User: I want to learn what makes a nanobody better against ArsD, the trans-acting repressor of the arsenical resistance operon, here from Bacilli and perhaps only one domain of it. These are the chains, numbered by simple counting from the first residue.
Target, ArsD: MMKKLELFEPAMCCSTGVCGPSVDEELLMVTSVFENFEGLDSIDASRHNLTSDPDAFVKNPTILKLLQENGNDILPITLLDGKIVKEGSYPTLEEFGKYGEVRFVVQSASSGSCCGGNNGSEGCC
Starting nanobody: QVQLQESGGGLVQAGGSLRLSCAASGSTSSIYAMGWYRQAPGKQRELVAHSNEGNLLIYADSVKGRFTISRDNAKNTVYLQMNSLKPEDTAVYYCNARSGRYHHSGESYWGQGTQVTVSS

The two are predicted to dock like this:
Amino acid sequence: MMKKLELFEPAMCCSTGVCGPSVDEELLMVTSVFENFEGLDSIDASRHNLTSDPDAFVKNPTILKLLQENGNDILPITLLDGKIVKEGSYPTLEEFGKYGEVRFVVQSASSGSCCGGNNGSEGCC
Amino acid sequence: QVQLQESGGGLVQAGGSLRLSCAASGSTSSIYAMGWYRQAPGKQRELVAHSNEGNLLIYADSVKGRFTISRDNAKNTVYLQMNSLKPEDTAVYYCNARSGRYHHSGESYWGQGTQVTVSS
């Protein structure tokens, strides 16, 4: 049985969590979760945001109703097999693991965490 | 073109341990993810463990706390340490590698599989 995970996100220009020199650790986690789910047969995971995929919001009656009743502040919204499992904030890594029936383990970034090109302010190297 | 060569399978008593290895050769610089799958008789192939370029690892719930995936990027090798083995872990274990991350039509490569048999 394949689970269907859908994440509906507010309007944003940079969903990856890396936008120039800026890093959003929560969006990095979300990006990594969805990249890992892409290769799995047990879960069909998709992300939609108002900037890049507004049609997905209109076509989903559950999402459209929530937006009409609550406004955009209810985003992000997470659906698992069409049922609301989280609203108002992103799921945690533990919650994503529950949805996908897998265990996520974060591998510690040791000496390599301070390596990346930066264009402006203080970078980690 | 990537070739995967698995080793480490065999027969082991319940409660025992095995360590599987998978060495990648060929155009390995294009590989961004490696993992292990297994297929028991009469069942569909299932994920066991997965590692990509990030620091996030995935394990199936059925192996949680018992199996550990690791990679040695210098050797282009992925390992699966299997502890506390149960008869239900009996399966052919397949190594998988994915390439071509820059293209949506990335390729998937599979090893020939190695048999793991856990006797009670």
How does the starting design sit?

Reply: Its second CDR loop lies along an edge of the target, in the model. The backbones of Asn55, Leu57 and Tyr59 pair with those of the target's Gln107, Val105 and Arg103. Between them, Leu56 packs against target residues Ser32, Val33, Leu93, Phe104 and Val106, while Ile58 covers Asn36, Leu40, Val102 and Phe104. In the third CDR loop, Arg101 forms a salt bridge with the target's Glu35. From the framework, Leu47 packs on Leu40 and Tyr37 hydrogen-bonds to the backbone of Gly39. Nothing here is measured: the structures are computed, and each effect I report rests on how a structure prediction model rates the interface.

User: Start with the second CDR loop. What would you expect Leu56→Asp/Leu57→Tyr to do to the strength of binding, if anything?

Reply: Probably weaken it. Leu56 sits among mostly greasy target residues, and Leu57 pairs with Val105 through its backbone while its side chain rests on Gln107. The mutant has no reliably modelled pose, so its new contacts can't be read. A likely reason is that a charged aspartate is a poor fit beside Val33, Leu93 and Phe104, though the tyrosine may share the blame. The starting design remains the current lead.

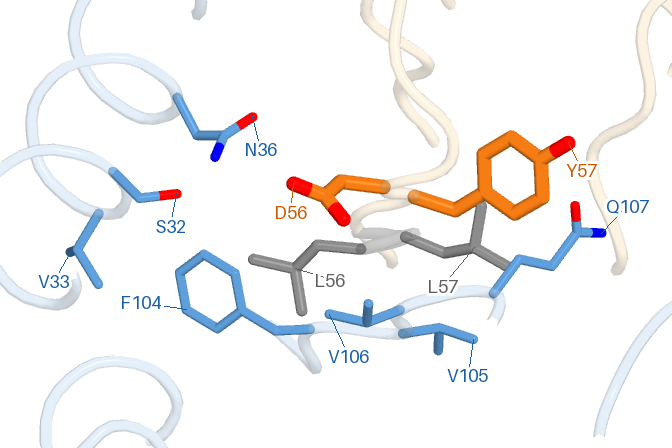
Leu56→Asp and Leu57→Tyr near target residues Ser32, Val33, Phe104 and Gln107, with the old side chains gray, the new ones orange and the target's blue. Throughout, dashed lines are the polar contacts of just the one model drawn; a bond that most other predictions lack is treated as absent in the text.

User: Suppose someone swaps in Asn55→Gly/Ile58→Met, in the same loop. Would that be an upgrade for binding?

Reply: Yes, a predicted upgrade. Gly55 keeps the backbone pairing with the target's Gln107. Met58 holds all of isoleucine's contacts, on Asn36, Leu40, Val102 and Phe104, and adds Phe37. Nearby, Leu57 now also packs on Val105. The longer, flexible methionine probably covers more of the greasy surface, but the two mutations aren't separated. This mutant becomes the current lead.

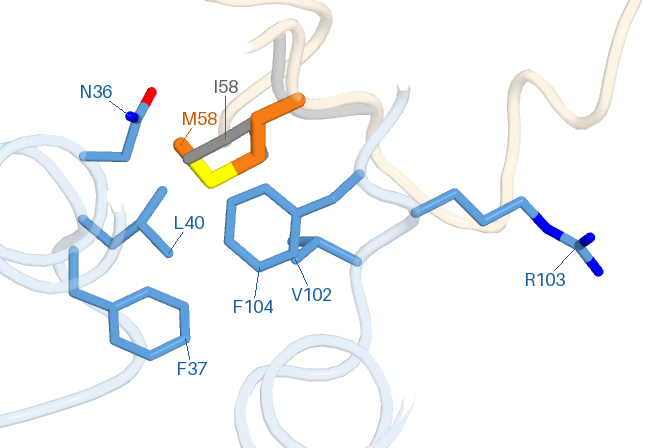
Ile58→Met beside target residues Asn36, Phe37, Leu40, Val102 and Phe104.

User: Would Met58→Val/His104→Gly likely compromise the hold of the binder on the target? Position 104 is in the third CDR loop.

Reply: Yes, and by a large margin in the predictions. Val58 still reaches the target's Asn36, Val102 and Phe104 but loses Phe37 and Leu40, probably because valine is shorter. His50 also stops packing on Asn36. Asp61 picks up contacts with Glu101 and Val102, without rescuing the result. Position 104 has no steady target contact before or after, so its part is unclear. The current lead stays.

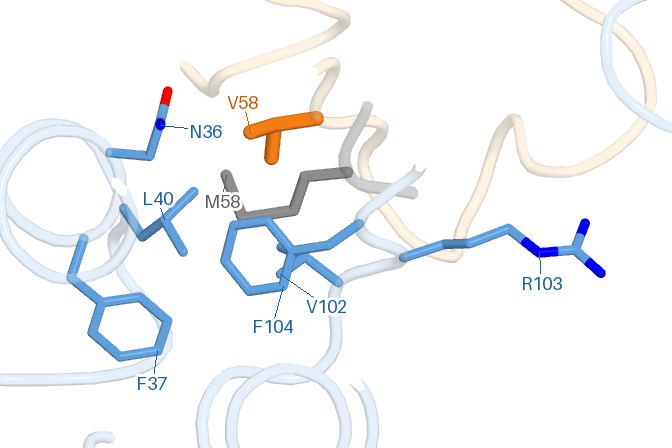
Met58→Val beside target residues Asn36, Phe37, Leu40, Val102 and Phe104.

User: Does Asn52→Asp/Gly100→Arg sacrifice binding strength? One is in the second CDR loop, the other in the third.

Reply: No, predicted strength improves. Asn52 hydrogen-bonds to the target's Ser32, and Asp52 switches to Asn36. Gly100 touches nothing steadily, whereas Arg100 forms a salt bridge with Glu35. Some packing goes: His50 leaves Asn36, and Leu56 leaves Val33 and Val106. The new pairing of opposite charges plausibly outweighs that, though the mutations came together. This mutant is the new current lead.

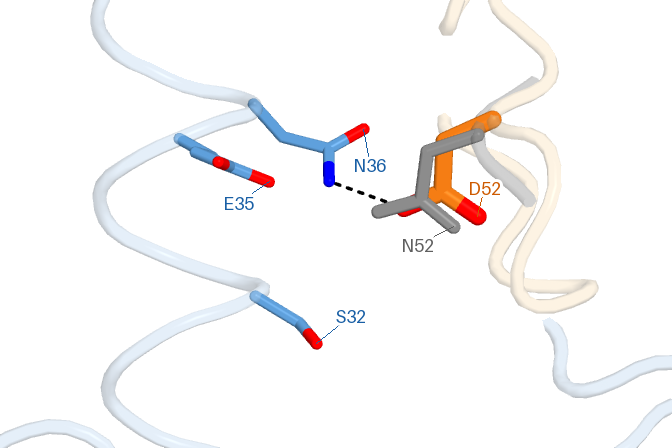
Asn52→Asp near target residues Ser32, Glu35 and Asn36.

User: Is Leu56→Pro/Ser105→Gly harmful or helpful?

Reply: Harmful, apparently, with a large predicted loss. Pro56 keeps leucine's packing on the target's Leu93 and Phe104 but drops Ser32. Gly105 has no side chain to replace serine's hydrogen bond to Glu38. The neighbors suffer too: Asp52 loses its bond to Asn36 and ends up near the like-charged Glu35, while Gly55 loses its backbone-to-backbone pairing with Gln107. Proline's rigidity may disturb the loop, but this pair can't prove it. The current lead is unchanged.

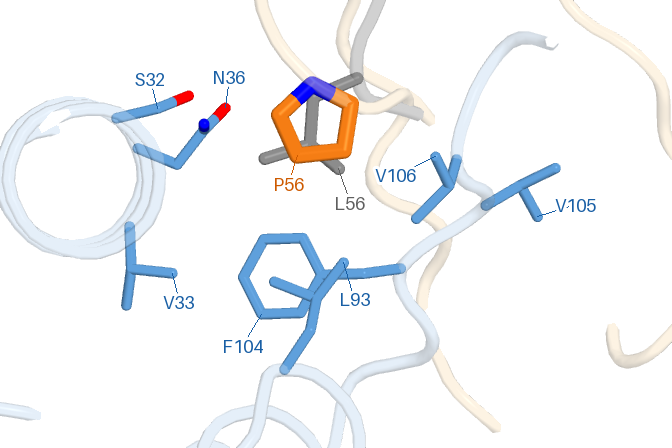
Leu56→Pro near target residues Ser32, Leu93, Phe104 and Val106.

User: Is the Leu56→Met/Gly106→Leu variant predicted to be an improvement on the current lead? Position 106 is in the third CDR loop.

Reply: No, roughly equal. Met56 keeps leucine's contacts with the target's Ser32, Leu93 and Phe104, as might be expected of another large, greasy side chain. Leu106 packs on Glu38, which Gly106 hardly reaches. Arg98 exchanges its packing on Gly39 for a hydrogen bond to the backbone of Glu38. The extra contact brings no clear predicted gain, so the current lead stays.

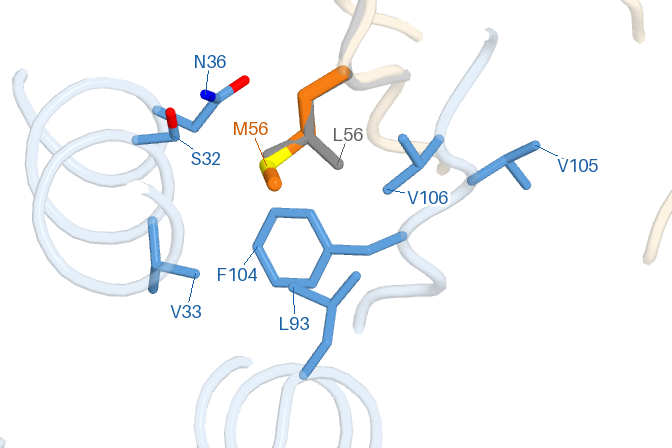
Leu56→Met near target residues Ser32, Leu93, Phe104 and Val106.

User: What would you expect Asp52→Thr/Leu57→Pro to do to the strength of binding?

Reply: Probably weaken it, and severely. Before the change, Asp52 hydrogen-bonds to the target's Asn36, and Leu57 pairs with the backbone of Val105 while packing on Val105 and Gln107. Afterward the model offers no pose worth trusting, so neither new residue's contacts are known. Proline lacks the backbone N–H of other residues, which plausibly hurts at a position that relies on backbone pairing. The threonine's share is unknown, and the current lead holds.

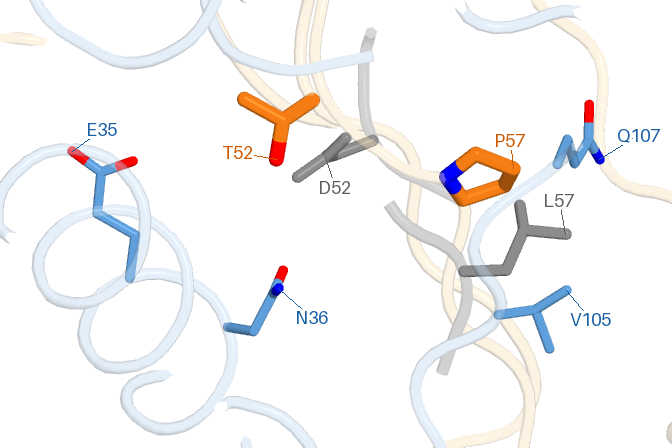
Leu57→Pro and Asp52→Thr near target residues Glu35, Asn36, Val105 and Gln107.

User: Suppose someone swaps in Gly54→Lys/Ser105→Asp. Would that be an upgrade?

Reply: No, more of a wash in the predictions. Lys54 gains a salt bridge with the target's Glu35, where Gly54 had no steady contact, but Arg100 loses its own bridge to that same residue. Asp105 also gives up serine's hydrogen bond to Glu38. One positive charge seems to stand in for another, leaving little net gain. The current lead is kept.

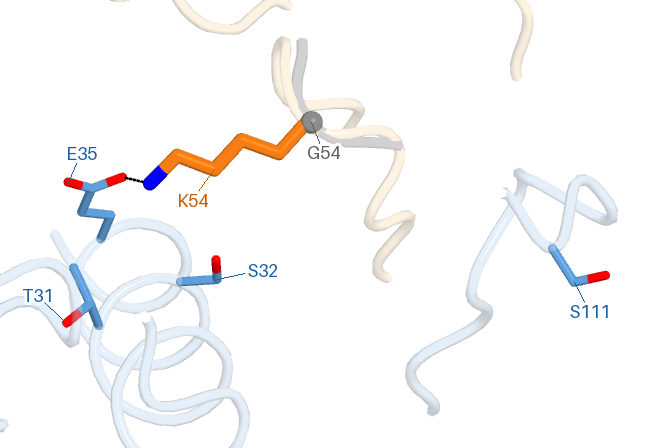
Gly54→Lys near target residues Thr31, Ser32, Glu35 and Ser111.

User: Would Leu57→Met/Tyr59→Gly likely compromise the hold on the target?

Reply: Unlikely; the predicted hold stays about the same, although the pose shifts. Met57 and Gly59 both keep their backbone pairings, with the target's Val105 and Arg103, but neither side chain packs on Val105 any longer. His50 loses a hydrogen bond to Asn36, and Met58 loses Phe37. In return, Leu47 packs on Val102 and Asp61 on Arg103. The surviving backbone pairings may explain why so much lost packing costs so little. The current lead is unchanged.

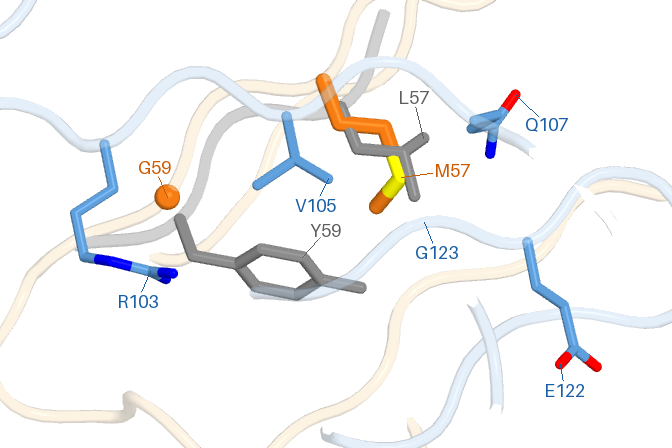
Leu57→Met and Tyr59→Gly near target residues Arg103, Val105 and Gln107, with the old binder laid onto the new pose.

User: Does His104→Gly/Gly106→Leu/Ser108→Gln, all in the third CDR loop, sacrifice binding strength?

Reply: No, predicted strength improves. Leu106 packs on the target's Glu38, and Gln108 hydrogen-bonds to the backbone of Gly39, where Ser108 made no steady contact. Position 104 stays out of contact. Arg98 gains hydrogen bonds to the backbones of Glu35 and Asn36, and Arg100 a salt bridge with Glu38. Glutamine's longer polar side chain probably helps it reach, but credit can't be divided among the three. This mutant becomes the current lead.

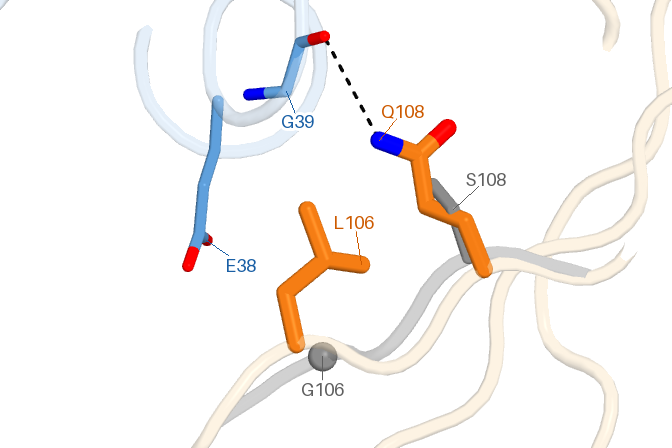
Gly106→Leu and Ser108→Gln near target residues Glu38 and Gly39.

User: Is Gly55→Arg/Leu57→Ser/Tyr59→Thr harmful or helpful?

Reply: Harmful, apparently, in the predictions. Arg55 adds a salt bridge with the target's Glu25, and all three positions keep their backbone pairings. However, Ser57 and Thr59 no longer pack on Val105, His50 loses its hydrogen bond to Asn36, and Met58 loses Phe37. New contacts from Ser51 and Asp52 to Gln107, and from Leu56 to Val33, don't make up for it. Smaller, more polar side chains probably cover this greasy patch less well. The current lead stays.

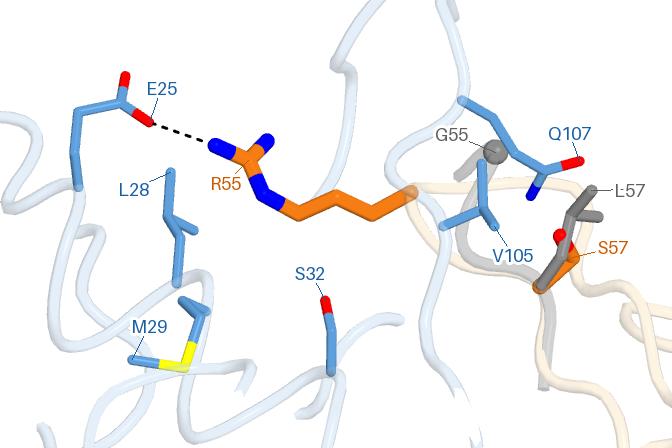
Gly55→Arg and Leu57→Ser near target residues Glu25, Ser32, Val105 and Gln107, with the old binder laid onto the new pose.

User: Is the Arg98→His/Arg100→His/Leu106→His variant predicted to be an improvement on the current lead?

Reply: No, a large step backward. Arg98 hydrogen-bonds to the backbones of the target's Glu35, Asn36 and Glu38; His98 only packs on Gly39. Arg100 has a salt bridge with Glu38, and His100 has no steady contact. His106 still packs on Glu38, as leucine does. Tyr37 gains a bond to the backbone of Gly39, but Gln108 loses one there. Histidine is mostly uncharged at neutral pH, so it probably suits this acidic patch less well than arginine. The current lead holds.

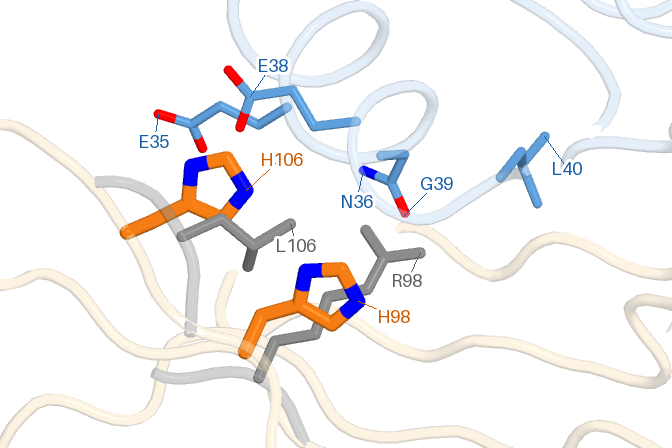
Arg98→His and Leu106→His near target residues Glu35, Asn36, Glu38 and Gly39.

User: Back in the second CDR loop, what would you expect Met58→Ser/Tyr59→Asp to do to the strength of binding?

Reply: Probably weaken it, by a lot. Met58 covers the target's Asn36, Phe37, Leu40, Val102 and Phe104, while Tyr59 packs on Val105 and pairs with the backbone of Arg103. The mutant's pose is too uncertain to show what replaces those contacts. A small polar serine and a charged aspartate are probably poor substitutes on a greasy surface, though their shares can't be separated. The current lead remains.

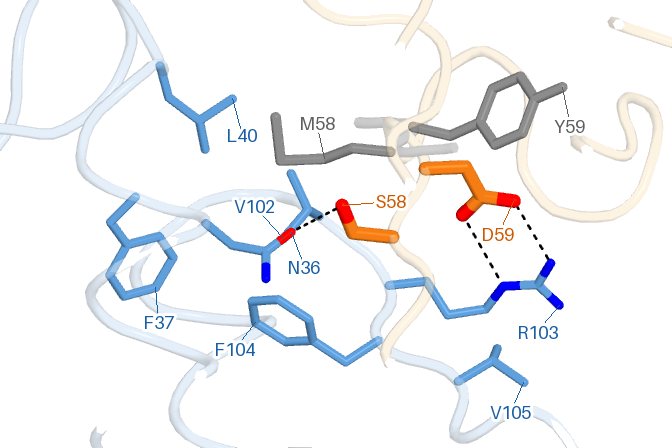
Met58→Ser and Tyr59→Asp near target residues Phe37, Leu40, Val102, Phe104 and Val105.

User: Suppose someone swaps in Gly55→Asn/Leu106→Ile. Would that be an upgrade?

Reply: No, a predicted downgrade. Yet the contacts hardly change: Asn55 keeps the backbone pairing with the target's Gln107 and even packs on it, and Ile106 still packs on Glu38. The one visible loss is Leu57's packing on Val105. That is thin evidence, so the cause stays open. The current lead is kept.

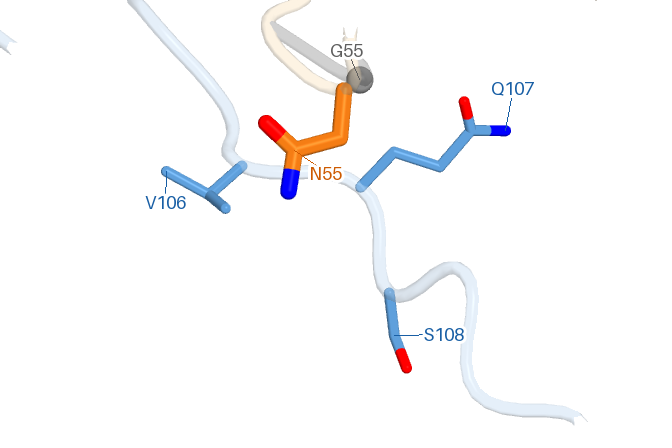
Gly55→Asn near target residues Val106, Gln107 and Ser108.

User: Would Tyr32→Ile/Ala33→Gly/Arg101→Asp likely compromise the hold? The first two are in the first CDR loop, the third in the third.

Reply: Unlikely; the hold would probably tighten. None of the three positions has a steady target contact before or after. Elsewhere, Leu56 gains packing on the target's Val106, while His50 loses its hydrogen bond to Asn36 and Arg98 loses one to the backbone of Glu35. These contacts don't explain the gain, and an indirect effect on the loops is only a possibility. This mutant is carried forward as the current lead.

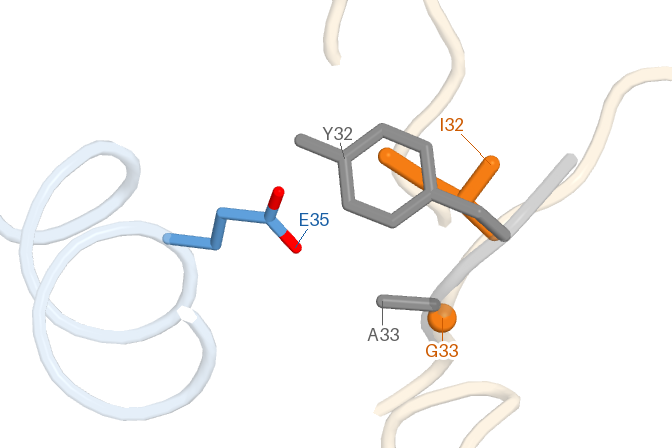
Tyr32→Ile and Ala33→Gly near target residue Glu35.

User: Which design ends up best, and what does this target want from a binder?

Reply: That last mutant is the overall best, and it is predicted to be far better than the starting design.
Final nanobody: QVQLQESGGGLVQAGGSLRLSCAASGSTSSIIGMGWYRQAPGKQRELVAHSDEGGLLMYADSVKGRFTISRDNAKNTVYLQMNSLKPEDTAVYYCNARSRDYHGSLEQYWGQGTQVTVSS

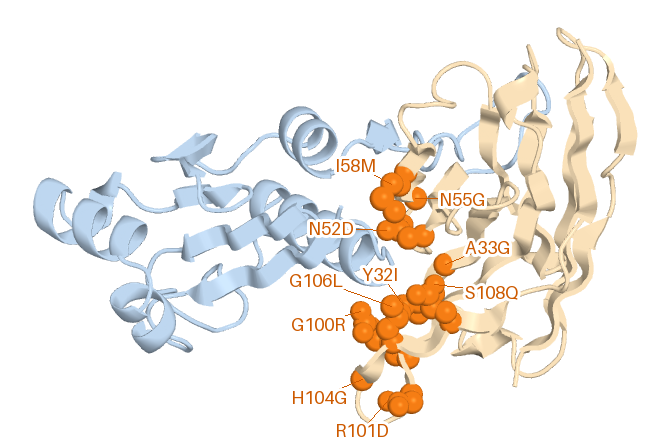
The whole final complex, with the target pale blue, the binder pale orange and the side chains that differ from the start as orange spheres.

The predictions favor a second CDR loop whose backbone pairs with Gln107, Val105 and Arg103 of the target, through positions 55, 57 and 59. Glycine looks best at 55, since the variants with asparagine or arginine there rank lower, though always with other changes. Position 56 wants a large, greasy side chain: leucine serves, methionine seems tolerated, and variants with aspartate or proline fare badly. Position 58 favors methionine, with valine and serine both appearing in heavy losses. Leucine suits 57, and methionine there does no clear harm. Tyrosine at 59 is a sound choice but perhaps not essential, as glycine is tolerated alongside Met57.

In the third CDR loop, arginines at 98 and 100 suit the acidic patch around Glu35 and Glu38, while leucine at 106 and glutamine at 108 belong to the best combination. Asp52 also appears in it, bonded to Asn36.

What to avoid is proline in the pairing stretch, charged or small polar side chains facing the greasy strip, and loss of the arginines. Most of these mutations were tried together, so treat each single-residue lesson as a lead to test, not a settled rule. Whether any of these designs really binds is unknown.